The starting design was an 83-residue helical minibinder modelled against RNA polymerase subunit sigma-70 from Prevotellaceae. It leaned on the target's helices mainly through its own second and fourth helices.

Target sequence: MDIQEFIHGVEGLRSNLLKQARHYLNDADDAEDAVQETLVKLWVVRDRVAEASKMRNMAAVVCRNVSLNMLRDKRQIVSIDGAWEVASHANPEIQLEEREGRQRLQRSVRALTDKQRAMLRMRNVENMQYADIAKIMGTSESSVRGMISKARMALVQLMKGPEL

Starting binder: SDEERREKIFERIYRETREKLKKTKNPPERRRAIIHFLLIAFLFGGPEERKEIVKEIKKSKNPEDKIELRAALRIIEELAKIL

Backbone model:
């Protein structure tokens, strides 16, 4: 499925997804962001979905999970310690290690297959239930659990490197 | 059964990573161990287990561990964005 086919196929979904996101999110900009993120995620898995009705069902599941995650993230405390920012700024060695860690992370994620990355996102970022992931992937829960386990171990090994 | 398997894998990897962190005195190696520990928590732990691990590292009497925790959390937050 190319991008023009995808855009045409999801064109009619946007209004319903926005209504769904507004059900969970009071802020209109948050709801628009949730719809946009939902469409990006559907693009990633577009080749797994042959029928428009299945695309609609998957879009609804993804939109709900995106909206609930956004609602939860608003309540998270991100700052660990205010004095921490001053210390990080004053220590060039820590800043270098952060840059090297980010580079290893980026290489490690690029080494995963698109399928592995999508499954890790669905499970570890979206907190999607295995049953819902199985519906999206068109396979059994048992198969999804195995594929996610392999993807997790692959990322662990890639991040481990020779130093670990 | 699946929950039991997840718990056994997490407990084994968690224990191994925690022991490595206790034995490692070299600052660069401690940094990498903290990143690895948080990666395990992100991949295998639930939200509450992840919070408990952060609290455990914050209790460390080594002041550099708190600095390294902040850096490691930024790396794990980026992982969540780019997956």
């Amino acid at each position: 499925m190319d991008i023009q086919e995808f855009i045409h196929g999801v064109e009619g979904l946007r209004s319903n997804l926005l209504k769904q996101a507004r059900h969970y999110l009071n802020d209109a900009d948050d709801a628009e962001d949730a719809v946009q993120e939902t469409l990006v995620k559907l693009w990633v898995v577009r080749d797994r979905v042959a029928e428009a009705s299945k695309m609609r069902n998957m879009a609804a599941v993804v939109c709900r999970n995106v909206s609930l995650n956004m609602l939860r993230d608003k309540r998270q405390i991100v700052s660990i310690d205010g004095a921490w920012e001053v210390a990080s700024h004053a220590n060039p060695e820590i800043q270098l290690e952060e840059r090297e860690g980010r580079q290893r992370l980026q290489r490690s994620v690029r080494a995963l297959t698109d399928k592995q990355r999508a499954m890790l996102r669905m499970r570890n970022v979206e907190n999607m239930q295995y049953a819902d992931i199985a519906k999206i992937m068109g396979t059994s829960e048992s198969s999804v659990r195995g594929m996610i386990s392999k993807a997790r171990m692959a990322l662990v090994q890639l991040m481990k490197g020779p130093e670990l | 059964s699946d929950e039991e398997r997840r718990e056994k894998i997490f407990e084994r990897i968690y224990r191994e990573t925690r022991e490595k962190l206790k034995k490692t005195k070299n600052p660069p190696e401690r940094r990498r161990a903290i990143i690895h520990f948080l990666l395990i928590a992100f991949l295998f732990g639930g939200p509450e287990e992840r919070k408990e691990i952060v609290k455990e590292i914050k209790k460390s009497k080594n002041p550099e561990d708190k600095i390294e925790l902040r850096a490691a959390l930024r790396i794990i937050e980026e992982l969540a964005k780019i997956l």

From helix 2, binder Leu39, Ile40, Phe42, Leu43 and Phe44 covered target Asn124 and the stretch from Arg152 to Met159. Helix 4 ran from target Trp84 past Glu98 to Leu105, ending with binder Ile82 and Leu83 against target Val109. All structures and binding outcomes here came from computation, and none was measured. Each design was compared with the baseline, the best one up to that point.

## Design 1: Lys20Asp, Ile67Val, Leu69Met

These mutations were predicted to weaken binding. Binder Val67 and Met69 kept their predecessors' partners, target Ile94 and Trp84, while Asp20 gave up a faint contact with the target's C-terminus. Such small differences did not explain the result, and the baseline stood.

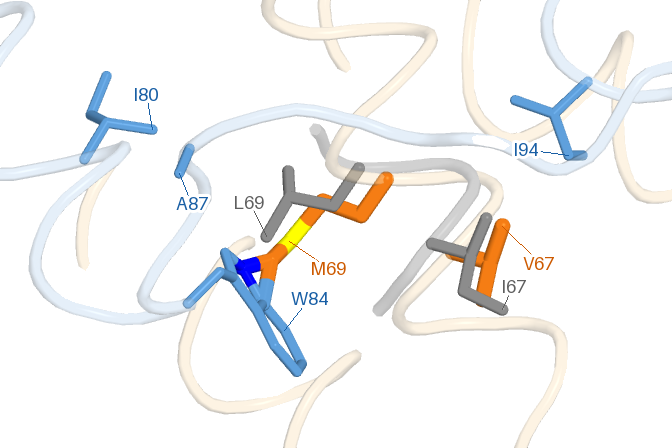
Ile67Val and Leu69Met near target Trp84 and Ile94, with old side chains gray, new ones orange and target residues blue. In every panel, a dashed line is a polar contact in that particular model; the discussion ignores those that don't recur across predictions.

## Design 2: Arg6Glu, Arg32Glu, Ile67Val

This combination was expected to enhance affinity and became the baseline. Neither binder arginine had engaged the target firmly, whereas Glu6 in helix 1 hydrogen-bonded to target Tyr130 and Glu32 in helix 2 formed a salt bridge with target Arg104. Val67 still touched target Ile94. Acids plausibly suited this arginine-rich surface better, though no mutation was tested alone.

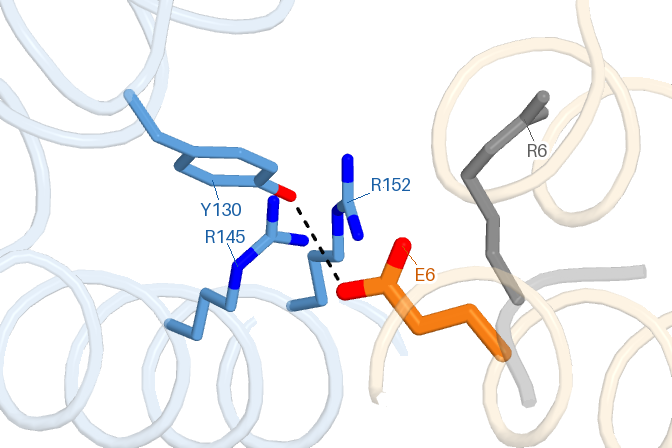
Arg6Glu with target Tyr130, Arg145 and Arg152.

## Design 3: Glu3Pro, Ala80Pro

The two prolines were predicted to strengthen binding, and both were carried forward. Binder Pro3 rested against target Arg145, where Glu3 had found no lasting partner. Near the end of helix 4, Pro80 settled onto target Val125, which alanine had only grazed. Either compact ring may have helped, despite losses that included binder Asp2's salt bridge to target Arg145.

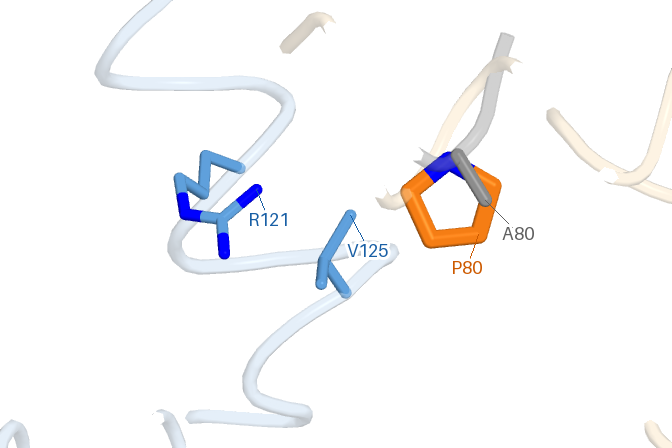
Ala80Pro beside target Arg121 and Val125.

## Design 4: Ile35Lys, Arg74Met, Leu79Phe

A large reduction in affinity was expected here, so the baseline stayed. Binder Met74 lay against target Arg102, lacking arginine's salt bridge to target Glu98. Phe79 reached beyond target Leu105 to Val109 and Leu155, while Lys35 remained marginal. Binder Glu32 also lost its salt bridge, so the added hydrophobic contact may not have repaid the lost charge pairing.

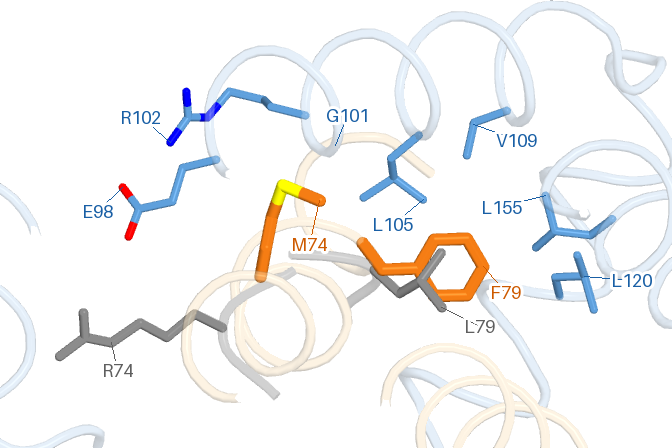
Arg74Met and Leu79Phe among target Glu98, Arg102, Leu105, Val109 and Leu155.

## Design 5: Ala71His, Ile82Leu, Leu83Trp

These changes were predicted to weaken binding sharply and were dropped. Binder His71 gained a hydrogen bond to target Glu98, and Leu82 kept isoleucine's partners. Trp83 reached target Arg117 and Leu155 but left Val109. Meanwhile, binder Ile40, Phe42 and Val67 all lost packing contacts, suggesting that the added bulk disturbed the fit elsewhere.

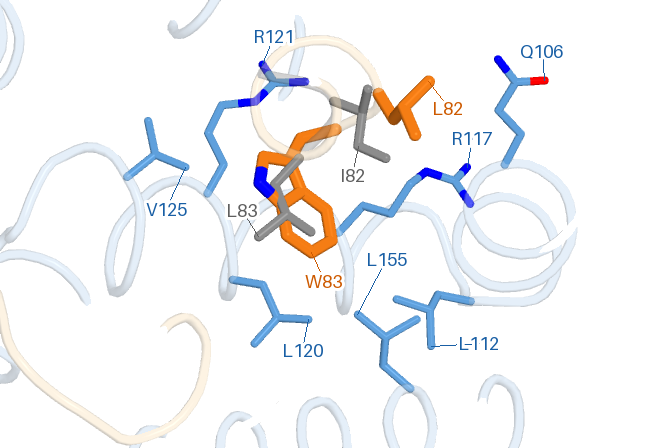
Leu83Trp and Ile82Leu near target Gln106, Arg117, Leu120, Arg121 and Leu155.

## Design 6: Ile40Tyr

Predicted binding was essentially unchanged, as was the baseline. In helix 2, tyrosine lay against target Val156 just as isoleucine had, although binder Pro3 and Glu6 lost touch with target Arg145. The site apparently had room for a ring without rewarding it.

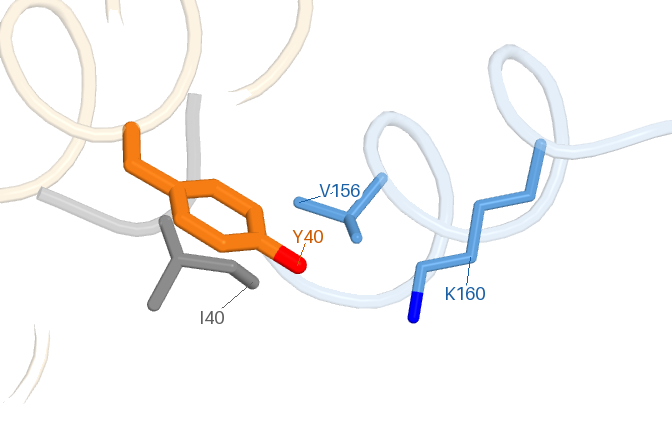
Ile40Tyr beside target Val156 and Lys160.

## Design 7: Pro28Lys, Ile82Leu

This pair was expected to leave affinity about the same and was not kept. Binder position 28 had no regular target partner as either residue. Leu82 met target Leu105, Gln106 and Val109, as its isomer had.

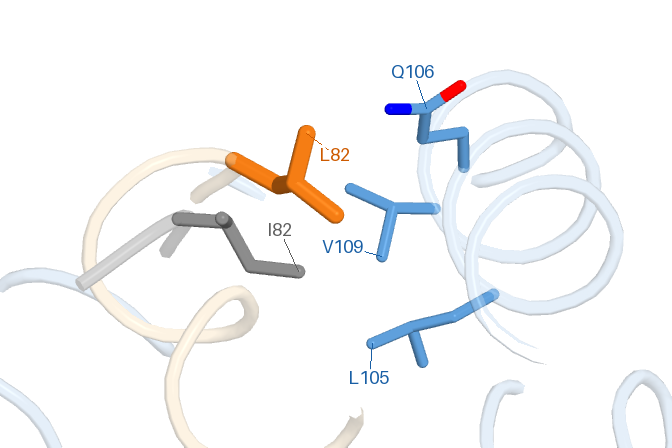
Ile82Leu against target Leu105, Gln106 and Val109.

## Design 8: Ser1Asp, Ile35Val, Phe42Leu

Together these were predicted to weaken binding, leaving the baseline in place. Binder Asp1 lost serine's backbone hydrogen bond to target Ser142, and Val35 stayed peripheral. Leu42 kept the backbone hydrogen bond to target Asn124 but lost the packing that the broader ring had supplied. That loss may have mattered, as may the broken salt bridge between binder Arg74 and target Glu98.

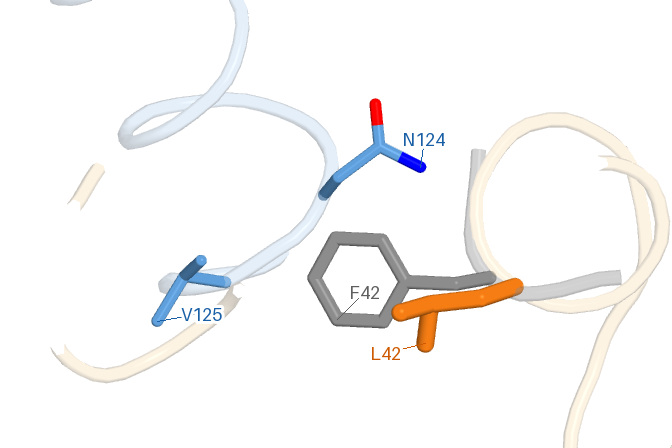
Phe42Leu next to target Asn124 and Val125.

## Design 9: Ile82Leu

Alone, this mutation made no appreciable difference to predicted binding and was not adopted. Leucine again covered target Leu105, Gln106 and Val109. Its neutrality suggested that the large loss in design 5 arose from Ala71His, Leu83Trp or the combination.

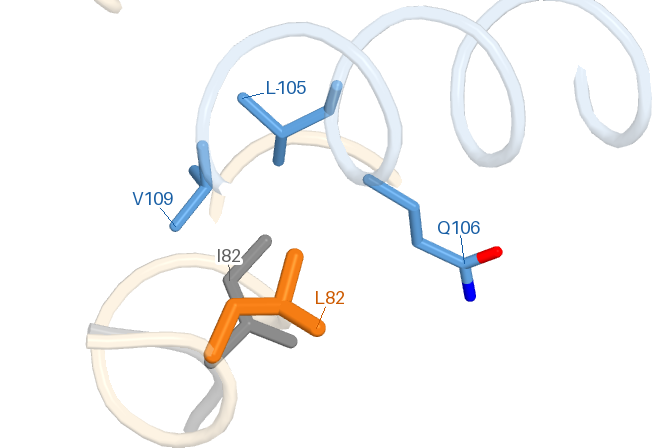
Ile82Leu with target Leu105, Gln106 and Val109.

## Design 10: Ile35Trp, Pro80Tyr

The two aromatics were expected to reduce affinity greatly, and neither was retained. Binder Trp35 lost isoleucine's slight contact with target Met159. Tyr80 stayed on target Val125 and made a backbone hydrogen bond to target Arg121. Farther up helix 4, however, binder Arg74 and Ile75 stopped packing against target Glu98, perhaps because the larger residues shifted the helix.

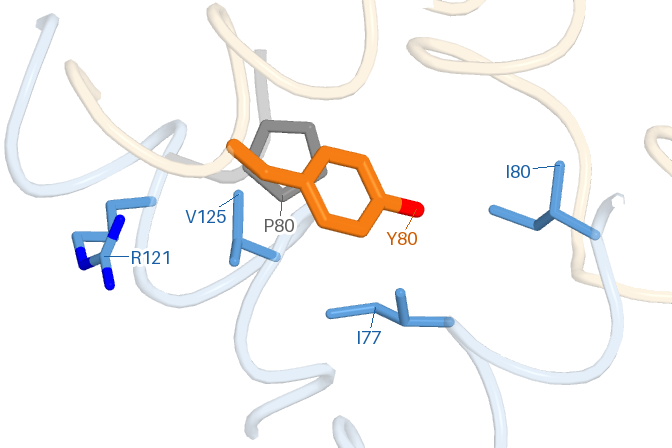
Pro80Tyr near target Ile77, Ile80, Arg121 and Val125.

## Design 11: Phe42Met, Leu43Gln

Binding was predicted to weaken severely, and the baseline held. Binder Phe42 had rested on target Asn124, and Leu43 on target Arg152 and Leu155, both also making backbone hydrogen bonds. The mutant could not be placed reliably, so its contacts were unknown. Polar glutamine in a hydrophobic site was a plausible cause, but methionine's share could not be separated.

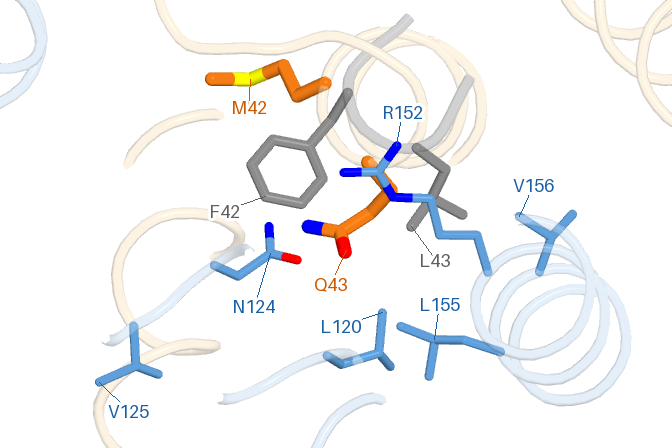
Leu43Gln and Phe42Met with target Leu120, Asn124, Arg152 and Leu155.

## Design 12: Phe42Ser, Glu77Leu, Pro80Tyr

This set was expected to reduce affinity and was discarded. Binder Leu77 found target Ile77, where glutamate had only skimmed target Ile80, and binder Tyr80 touched target Asp73 as well as Val125. Ser42, like leucine earlier, kept only the backbone hydrogen bond to target Asn124. Binder Ile75 again left target Glu98. The new contacts apparently did not offset these losses.

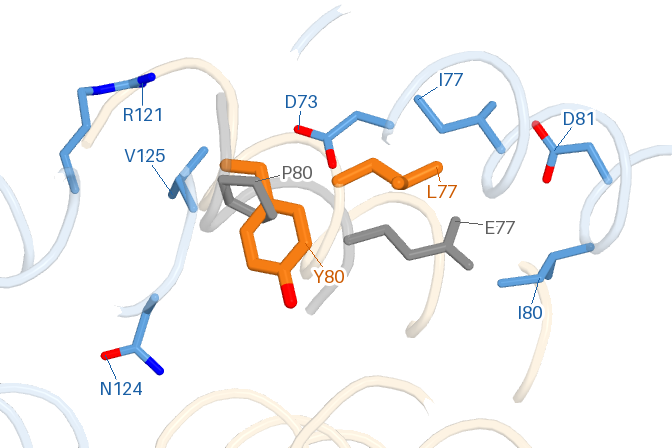
Pro80Tyr and Glu77Leu near target Asp73, Ile77, Arg121 and Val125.

## Design 13: Ser1Val, Lys81Arg

Expected affinity hardly moved, so the baseline remained. Binder Val1 traded a backbone hydrogen bond to target Ser142 for contact with target Gly146, and Arg81 lost lysine's glancing contact with target Asp73. Both positions seemed to be tolerant edges of the interface.

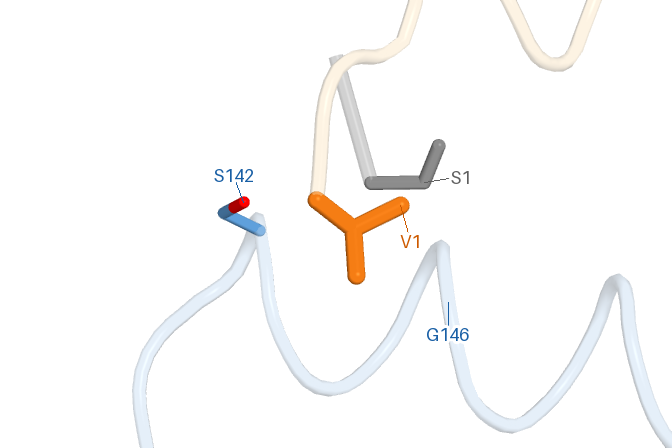
Ser1Val beside target Ser142 and Gly146.

## Design 14: Leu39Ile, Ile75Val, Leu83Phe

Though all three stayed hydrophobic, they were predicted to weaken binding greatly and were not kept. Binder Ile39 held target Met159 but lost Val156, and the shorter Val75 no longer reached target Leu105. Phe83 kept leucine's partners and added target Arg117. Side-chain shape probably mattered, though no single mutation could be blamed.

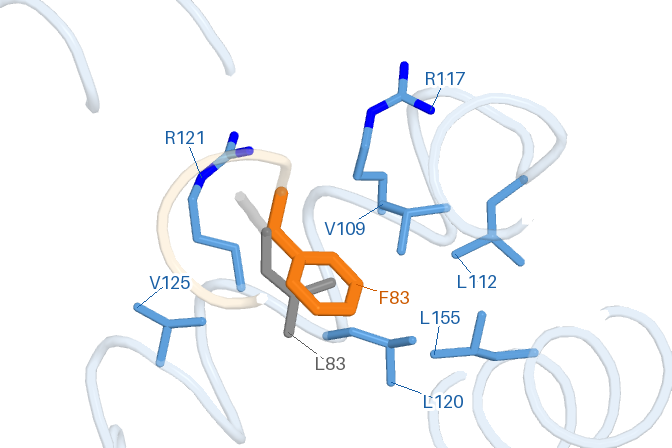
Leu83Phe among target Val109, Arg117, Leu120, Arg121 and Val125.

## Design 15: Leu83Lys

This single mutation was expected to reduce affinity sharply, and the baseline stood. The binder's terminal leucine had nestled among target Val109, Leu120, Arg121 and Val125. Lysine abandoned them for a salt bridge with target Glu37 in an altered pose. A positive charge presumably suited neither the hydrophobic pocket nor the arginine lining it.

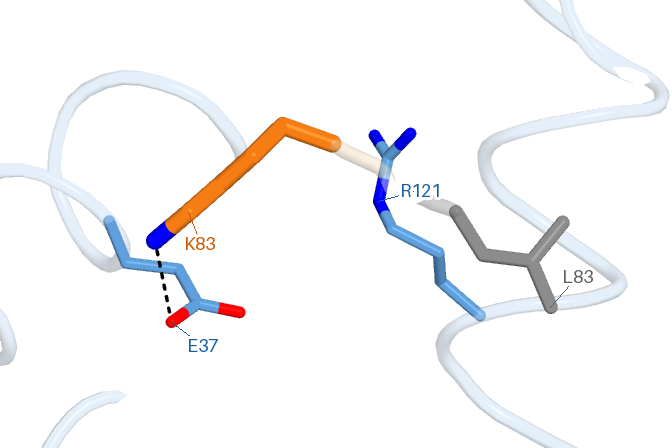
Leu83Lys with target Glu37 and Arg121, the old binder laid onto the new pose.

## Design 16: Leu43Phe, Phe44Leu

Swapping these neighbors was predicted to weaken binding substantially, and the swap was dropped. Binder Phe43 kept leucine's contacts and added target Leu120, but Leu44 lost target Arg152 and Met153. The salt bridges of binder Glu6 and Glu32 also disappeared. Moving the ring may have unsettled the seating of helix 2.

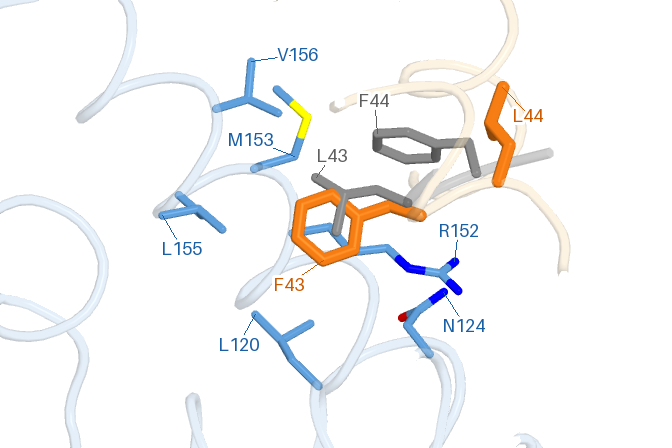
Leu43Phe and Phe44Leu near target Leu120, Asn124, Arg152, Met153 and Leu155.

## Design 17: Tyr14Thr

This helix 1 mutation was expected to enhance affinity and became the baseline. Neither residue made lasting contact with the target, although binder Leu79 regained target Leu155. That contact had also returned in designs that fared no better, so the contacts did not explain the gain.

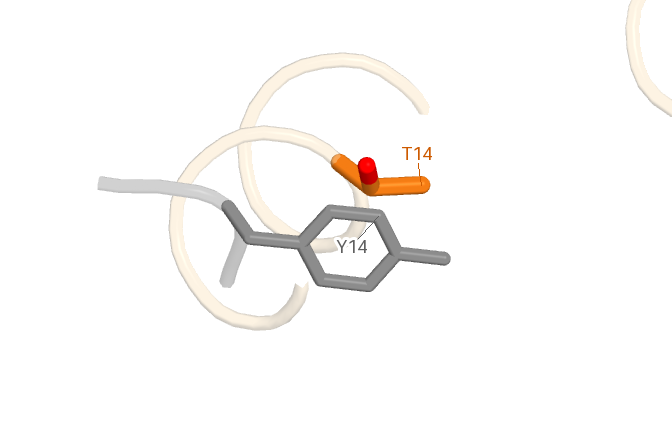
Tyr14Thr, with no target residue close enough to be drawn.

## What the predictions favored

Design 17 was the best overall, carrying Glu3Pro, Arg6Glu, Tyr14Thr, Arg32Glu, Ile67Val and Ala80Pro. It was predicted to bind far more strongly than the start, through a confidently modelled interface.

Final binder: SDPEREEKIFERITRETREKLKKTKNPPERREAIIHFLLIAFLFGGPEERKEIVKEIKKSKNPEDKVELRAALRIIEELPKIL

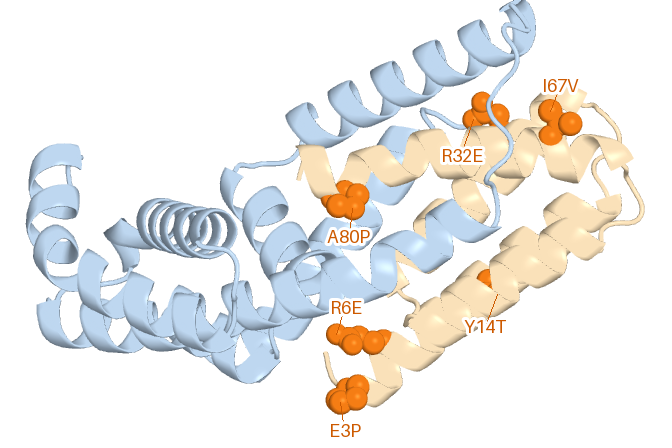
The final complex, with the target pale blue, the binder pale orange and side chains that differ from the start as orange spheres.

The predictions favored two closely fitted hydrophobic patches. In helix 2, binder Leu39 and Leu43 covered target Leu155, Val156 and Met159, with Phe42 against target Asn124 and Phe44 against target Arg152. At the C-terminal end, binder Ile75, Leu79, Pro80, Ile82 and Leu83 followed the target from Glu98 through Leu105 and Val109 to Val125. Binder position 40 accepted isoleucine or tyrosine, and position 82 isoleucine or leucine.

Around these patches, the predictions favored complementary charge: binder Glu6 and Glu32 facing target Arg145 and Arg104, and binder Arg31 and Arg74 facing target Glu97 and Glu98. They also favored Thr14 over tyrosine, for unclear reasons.

The clearest thing to avoid was lysine at binder position 83. Evidence from combined mutations also argued against aromatics at 79, 80 and 83, glutamine or phenylalanine at 43, and removing the rings at 42 and 44. Extra local contacts often accompanied weaker predicted binding when the fit elsewhere suffered.